# Reading a nanobody interface, residue by residue

The target is a DUF2642 domain-containing protein from Aneurinibacillus, possibly just one domain of it.

Target sequence: MMQYDKYIGKMIQLTYSDLDGELVCVVGHILYTLKNRAFVFETAEEGRQLIVYNRHVLDIKEVSTPPAFTAPEIAPDNFA

Starting nanobody, numbered sequentially along the chain: EVQLVESGGGLVQAGGSLRLSCVASGIIIGDDDLAWYRQPPGNERDWVATIDGDRKLYADSVKGRFTVSRDNAKNTLYLQMNSLEPEDTATYYCWDLDEEIWGQGTLVTVSS

The two are predicted to dock like this:
């Protein structure tokens, strides 16, 4: 079982250091895991495919509705 | 001292074929995971194909047309490109995932 197999088929928000050392935060999904070392990721917005090393991942979380596709923010329930 | 050198690029008509080579020196690529990337003019490098153990994985844009392979006796990674389209025009690079190094690139130009 690869480190991120549980995210396959799910929309995720990924924060990582790219191959140039730049901090990147993107939404998309994992296409393939590459041993217990890296994975191929596809971005939601442009469909770019790229390799991300596991050790370069800073944060990863499942998203139910990507921000670029969501409705306006919901008002606070206490002060509507 | 560790180097990857791509070759085999050139000008080809749409529908044609090319075979790219990436020869490694200073390392033995036998067990390494290896990838091809390409950089279209004026754009970022995009993943094309990977050999990961015995698995061969491809970007959607090249599936069914490109085949990645390696010949460990020659310490060489190959990319066979068939049914080429103008959108395949790019500089092609190999990447060794274990050594984390790029080659120098080889230019492929596909004309309509």
């Amino acid at each position: 079982m690869m480190q991120y197999d549980k995210y396959i088929g799910k929309m995720i928000q990924l924060t990582y250091s790219d191959l140039d050392g730049e901090l990147v935060c993107v939404v998309g999904h994992i296409l393939y895991t590459l041993k217990n070392r890296a994975f191929v990721f596809e971005t939601a917005e442009e469909g770019r495919q790229l390799i991300v090393y596991n050790r370069h991942v800073l944060d990863i979380k499942e998203v139910s509705t990507p921000p670029a596709f969501t409705a306006p923010e919901i008002a606070p329930d206490n002060f509507a | 001292e560790v180097q990857l050198v791509e070759s085999g690029g050139g000008l080809v008509q749409a529908g044609g074929s090319l075979r790219l080579s990436c020869v490694a020196s200073g390392i033995i690529i036998g067990d390494d995971d290896l990838a091809w990337y390409r950089q279209p003019p004026g754009n970022e490098r995009d993943w094309v194909a990977t050999i990961d153990g015995d698995r061969k994985l491809y970007a959607d844009s090249v599936k069914g047309r490109f085949t990645v392979s390696r010949d460990n006796a020659k310490n060489t990674l190959y990319l066979q490109m068939n049914s080429l389209e103008p959108e395949d025009t790019a500089t092609y690079y190999c990447w060794d995932l274990d050594e984390e190094i790029w080659g120098q690139g080889t230019l492929v130009t596909v004309s309509s």

All structures and outcomes here are computed predictions, and no binding has been measured.

## 1. Position 98

What is your verdict on changing the binder's aspartate 98 to asparagine: a help, a hindrance, or neither? A help, by prediction, and this variant becomes the best design so far.

In the CDR3 loop, Asp98 forms a salt bridge with the target's Arg37; the neutral amide makes a hydrogen bond instead. That exchange alone does not explain the gain, though shedding a charge may relieve repulsion in this acidic loop.

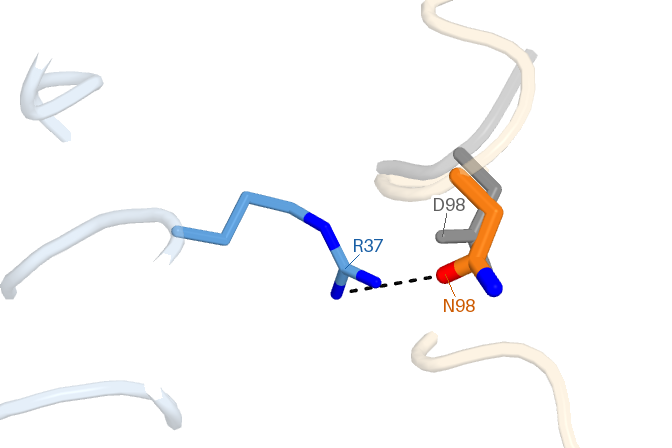
Aspartate 98 to asparagine beside the target's Arg37, with the old side chain gray, the new one orange and target residues blue. Each close-up shows one of several predicted models, with close polar atoms joined by dashes; the discussion ignores those that don't recur across predictions.

## 2. Position 100

Does changing glutamate 100 to phenylalanine weaken the interaction? Yes, the predicted interaction weakens sharply.

Glu100, also in CDR3, rests against the target's Tyr53 and pairs with its Arg55. Phenylalanine leaves the binder without a reliable placement, perhaps because a ring cannot replace that salt bridge. Glutamate stays.

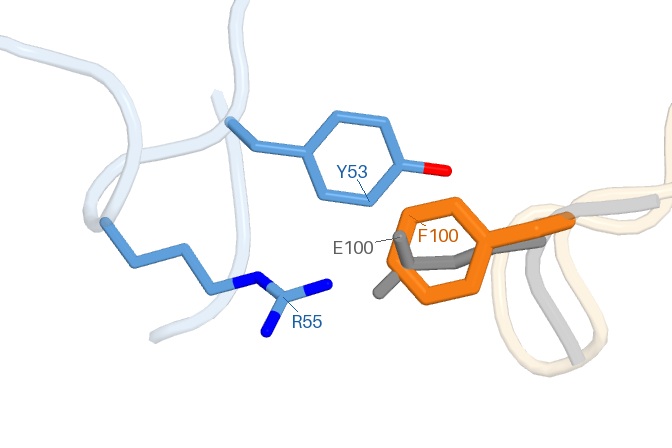
Glutamate 100 to phenylalanine, with the target's Tyr53 and Arg55.

## 3. Positions 57 and 58

Is affinity lost or gained on changing leucine 57 to isoleucine together with tyrosine 58 to valine? Predicted affinity is lost, and neither replacement is kept.

In CDR2, Ile57 lies against the target's Tyr32 as leucine does, while Val58 gives up tyrosine's faint contact there. The binder's Asp60 gains contact with target Gln49, but its Trp47 loses touch with Tyr32. Its Tyr37 and Trp47 also lose hydrogen bonds to the backbone of target Ile51 and Gln49, respectively. These framework losses may explain the decline, which cannot be assigned to either replacement alone.

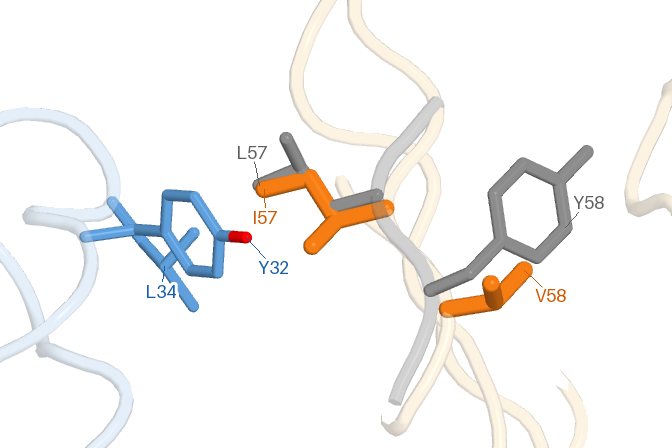
Leucine 57 to isoleucine and tyrosine 58 to valine, with the target's Tyr32 and Leu34.

## 4. Position 97

Is changing leucine 97 to phenylalanine deleterious to binding? Yes, it is predicted to be severely so.

Leu97 in CDR3 nestles against the target's Ile51, and its backbone hydrogen-bonds to target Tyr53. With phenylalanine, no dependable arrangement of the complex emerges. The ring is hydrophobic but may be too bulky, and leucine remains.

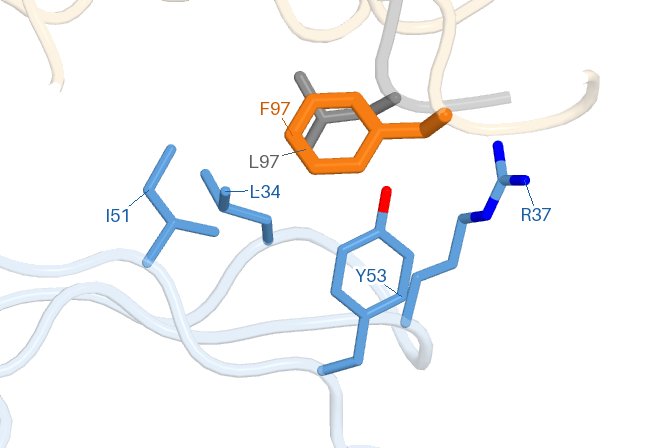
Leucine 97 to phenylalanine amid the target's Leu34, Arg37, Ile51 and Tyr53.

## 5. Position 97

How does binding shift, if at all, on changing leucine 97 to valine? Modelled binding shifts downward, so the variant is set aside.

Valine keeps the backbone hydrogen bond and leans on the target's Tyr53, while the binder's Asn98 settles against target Arg37. The contact with target Ile51 disappears, however, suggesting that valine lacks the reach.

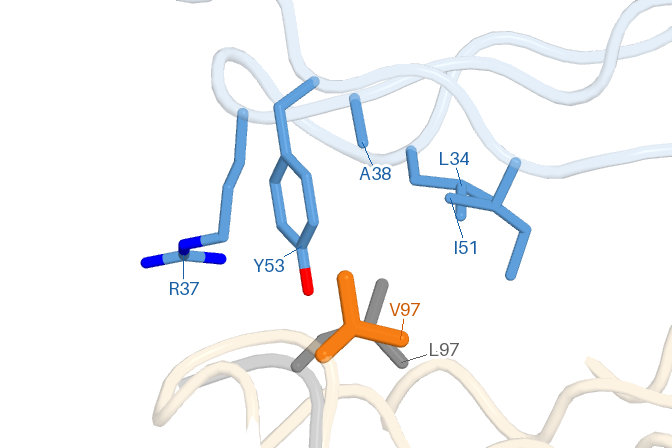
Leucine 97 to valine amid the target's Leu34, Arg37, Ala38, Ile51 and Tyr53.

## 6. Position 97

Would you call changing leucine 97 to glutamine a help, a hindrance, or neither? A major hindrance, the prediction says.

Where leucine meets the target's Ile51, glutamine gives no trustworthy binding geometry. It is long enough, but its polar amide probably suits a hydrophobic neighbor poorly. Leucine is retained.

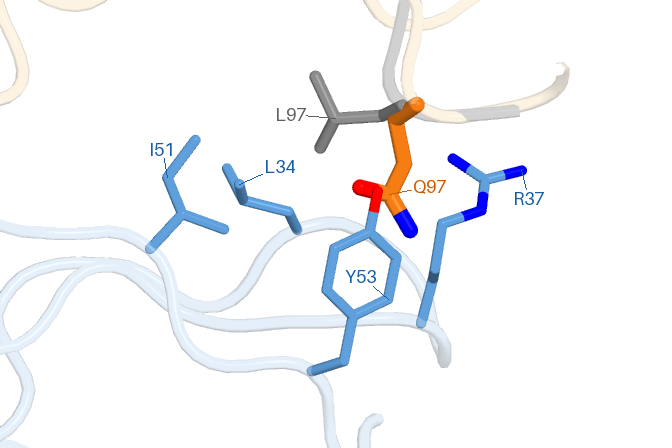
Leucine 97 to glutamine, laid onto the earlier design's pose, with the target's Leu34, Arg37, Ile51 and Tyr53.

## 7. Position 100

Does changing glutamate 100 to aspartate weaken the interaction? No, the predicted interaction tightens, and this is now the best design so far.

Aspartate preserves the salt bridge to the target's Arg55 and the packing against its Tyr53, and adds a hydrogen bond to that tyrosine. The binder's Arg45, Trp95 and Asn98 gain contacts with target Leu19, Ile51 and Arg37, respectively. The same charge on a shorter stalk may let the surfaces sit closer.

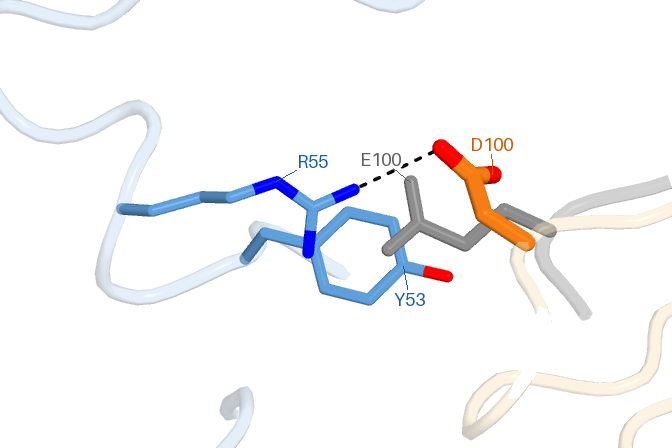
Glutamate 100 to aspartate, with the target's Tyr53 and Arg55.

## 8. Position 59

Can you tell whether changing alanine 59 to serine loses or gains affinity? Neither: predicted affinity is about the same, and alanine stays.

Both side chains at this CDR2 position only graze the target's Gln49, so the added hydroxyl seems to find little to do.

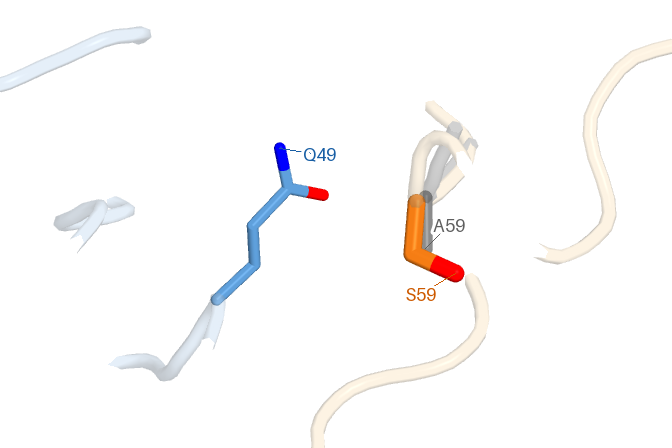
Alanine 59 to serine near the target's Gln49.

## 9. Position 98

Is changing asparagine 98 to tryptophan deleterious? Yes, predicted binding suffers greatly, and asparagine is kept.

Tryptophan still lies against the target's Arg37 but loses asparagine's hydrogen bond to it. The binder's Asp33 also loses its salt bridge to that arginine, so the large ring may be disturbing a shared polar network.

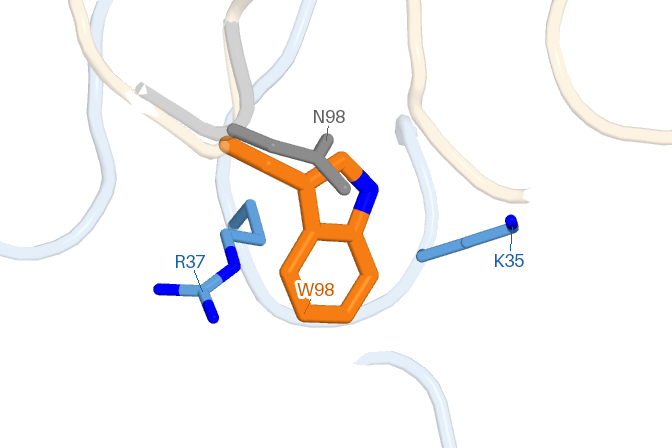
Asparagine 98 to tryptophan, with the target's Lys35 and Arg37.

## 10. Position 100

Which way, if any, does binding shift on changing aspartate 100 to glutamine? It shifts far downward in the prediction, so aspartate remains.

Aspartate engages the target's Tyr53 and Arg55, whereas the glutamine variant cannot be placed with confidence. Glutamine is nearly the shape of the glutamate that is tolerated here, which points to the missing charge.

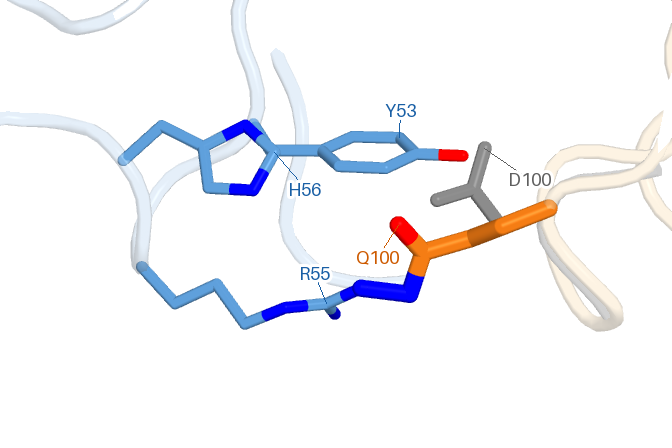
Aspartate 100 to glutamine, with the target's Tyr53, Arg55 and His56.

## 11. Position 33

What is your verdict on changing the binder's aspartate 33 to glutamine? It is a serious hindrance to predicted binding and is not adopted.

From CDR1, Asp33 touches the target's Lys35 and forms salt bridges with both Lys35 and Arg37. Glutamine engages only Arg37, through packing and a hydrogen bond, and the binder's Arg45 slips off target Leu19. A neutral amide apparently cannot stand in for an acid serving two positive charges.

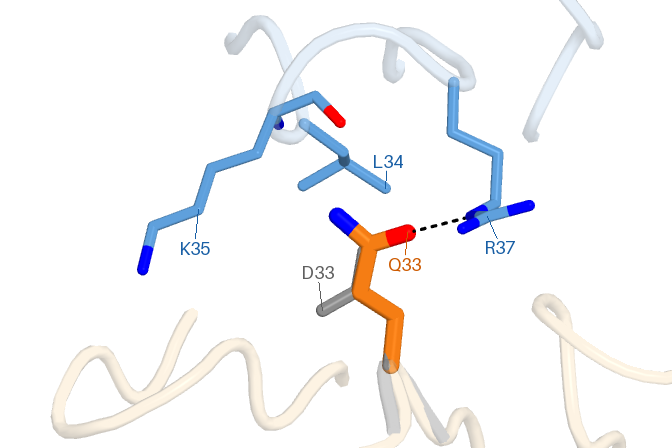
Aspartate 33 to glutamine, with the target's Leu34, Lys35 and Arg37.

## 12. Positions 32 and 52

Does changing the binder's aspartate 32 to histidine along with aspartate 52 to glutamate weaken the interaction? No, it is predicted to tighten, and both replacements enter the best design so far.

Position 32 in CDR1 makes no lasting target contact either way. In CDR2, Asp52 touches the target's Leu34 and forms a salt bridge with its Lys35; the longer Glu52 lies against both and trades the bridge for a hydrogen bond to the Lys35 backbone. The binder's Asp60 gains contact with target Gln49, while target Tyr53 loses a hydrogen bond from Trp95 and packing from Leu97. The extra reach may help, but neither replacement is tested alone.

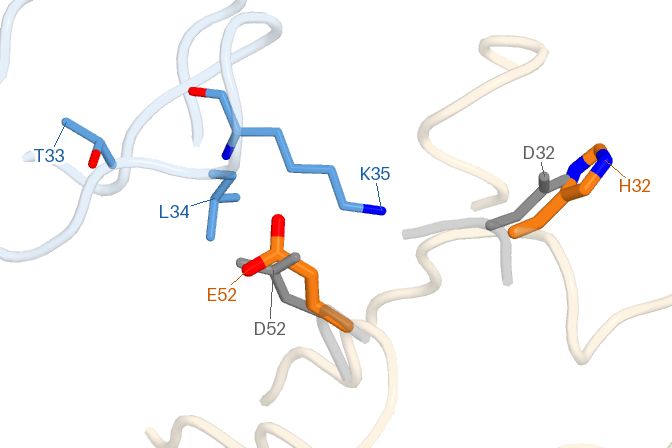
Aspartate 52 to glutamate and aspartate 32 to histidine, with the target's Thr33, Leu34 and Lys35.

## 13. Position 97

Is affinity lost or gained on changing leucine 97 to isoleucine? A great deal of predicted affinity is lost, and leucine stays.

Isoleucine keeps the backbone hydrogen bond, but rests on the target's Arg37 and Tyr53 instead of its Ile51. The binder's Asp60 also parts from target Gln49. Like valine, isoleucine branches next to the backbone and misses Ile51, so shape seems to matter as well as size.

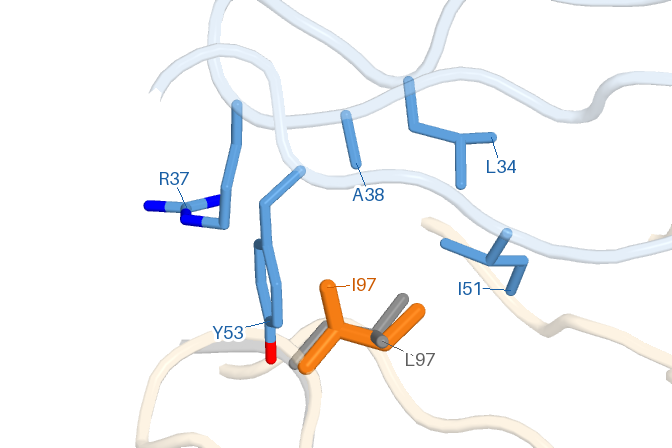
Leucine 97 to isoleucine amid the target's Leu34, Arg37, Ala38, Ile51 and Tyr53.

## 14. Position 52

Is changing glutamate 52 to valine deleterious? Yes, strongly so by prediction, and glutamate is retained.

Glutamate spans the target's Leu34 and Lys35; with valine, the modelled complex is too uncertain to read. Both acids tried here make a polar contact with Lys35, which a hydrocarbon side chain presumably cannot supply.

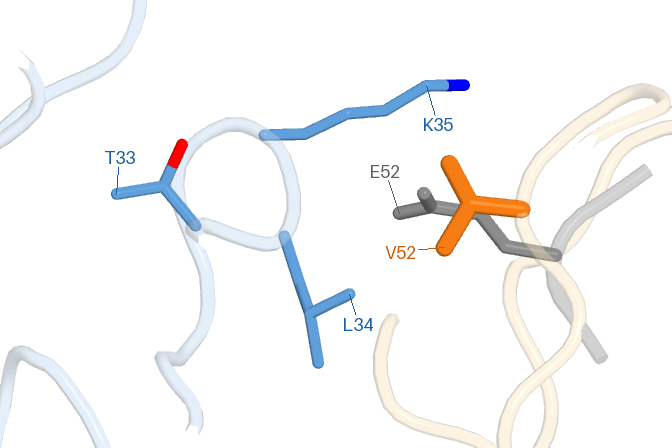
Glutamate 52 to valine, with the target's Thr33, Leu34 and Lys35.

## 15. Position 96

How does binding shift, if at all, on changing aspartate 96 to asparagine? Predicted binding hardly shifts, and aspartate is left in place.

Either residue at this CDR3 position merely brushes the target's Tyr53. The binder's Asp60 loses packing against target Gln49, and its Asn98 the hydrogen bond to target Arg37, at no evident cost.

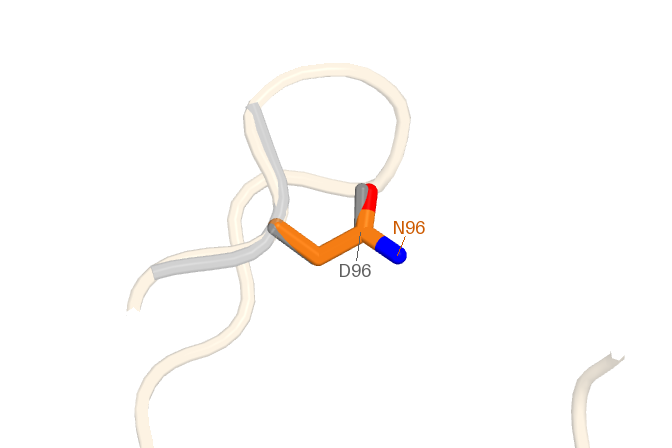
Aspartate 96 to asparagine, with no target residue close enough to be drawn.

## 16. Positions 59 and 95

Is changing alanine 59 to tyrosine together with tryptophan 95 to leucine a help, a hindrance, or neither? A large predicted hindrance, and neither is carried forward.

Ala59 scarcely meets the target's Gln49, whereas Trp95 in CDR3 covers its Leu19, Ile51 and Tyr53. The variant finds no convincing position on the target. Losing the broad ring is a plausible cause, but crowding by the new tyrosine cannot be excluded.

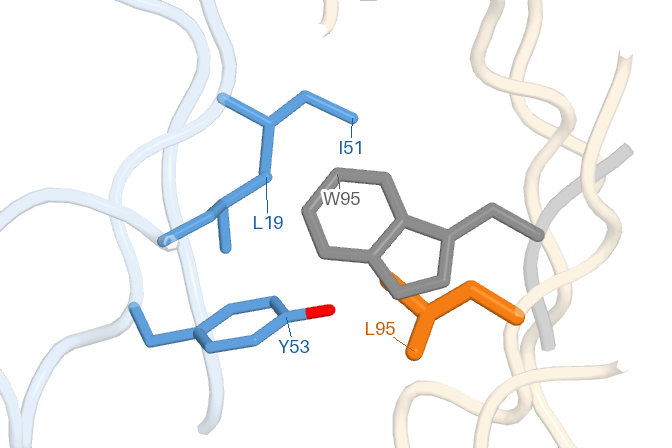
Tryptophan 95 to leucine, with the target's Leu19, Ile51 and Tyr53.

## 17. Position 100

Does changing aspartate 100 to isoleucine weaken the interaction? Yes, the predicted interaction is much weaker, so aspartate stays.

Isoleucine still touches the target's Tyr53, which regains a hydrogen bond from the binder's Trp95, but the salt bridge to target Arg55 is gone. The binder's Arg45 and Thr50 lose contact with target Leu19 and Leu34, respectively, and Glu52 loses its hydrogen bond to target Lys35. Every uncharged residue tried here fares poorly, suggesting that the acid anchors the loop.

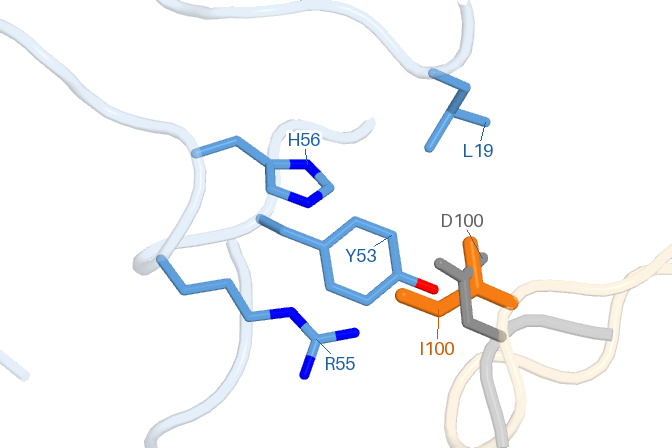
Aspartate 100 to isoleucine, with the target's Leu19, Tyr53, Arg55 and His56.

## What this target wants

The best design overall is variant 12, carrying His32, Glu52, Asn98 and Asp100. It is predicted to bind far better than the start, and its interface is modelled with confidence.

Final sequence: EVQLVESGGGLVQAGGSLRLSCVASGIIIGDHDLAWYRQPPGNERDWVATIEGDRKLYADSVKGRFTVSRDNAKNTLYLQMNSLEPEDTATYYCWDLNEDIWGQGTLVTVSS

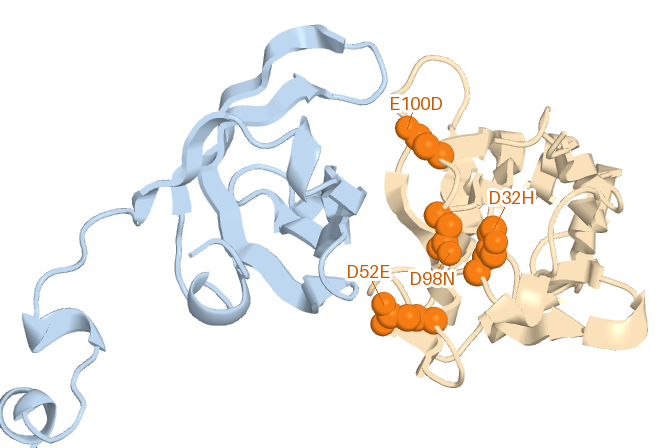
The whole final complex, with the target pale blue, the binder pale orange and the side chains that differ from the start as orange spheres.

The predictions favor acids facing the target's basic residues: Asp33 toward Lys35 and Arg37, Asp100 toward Arg55, and an acid at 52 beside Lys35. Position 98 is the exception, preferring a small neutral amide next to Arg37.

They also favor a closely fitted hydrophobic patch, with the binder's Leu97 on target Ile51 and probably Trp95 across Leu19, Ile51 and Tyr53. The framework, never varied here, contributes too: Tyr37 and Trp47 grip the target strand from Gln49 to Ile51, and Glu44 and Asp46 pair with target Arg48.

Serine at 59 and asparagine at 96 appear harmless. The predictions argue against removing the charge at 33 or 100, placing valine at 52 or a bulky ring at 98, and trading Leu97 for anything larger, smaller, polar or differently branched.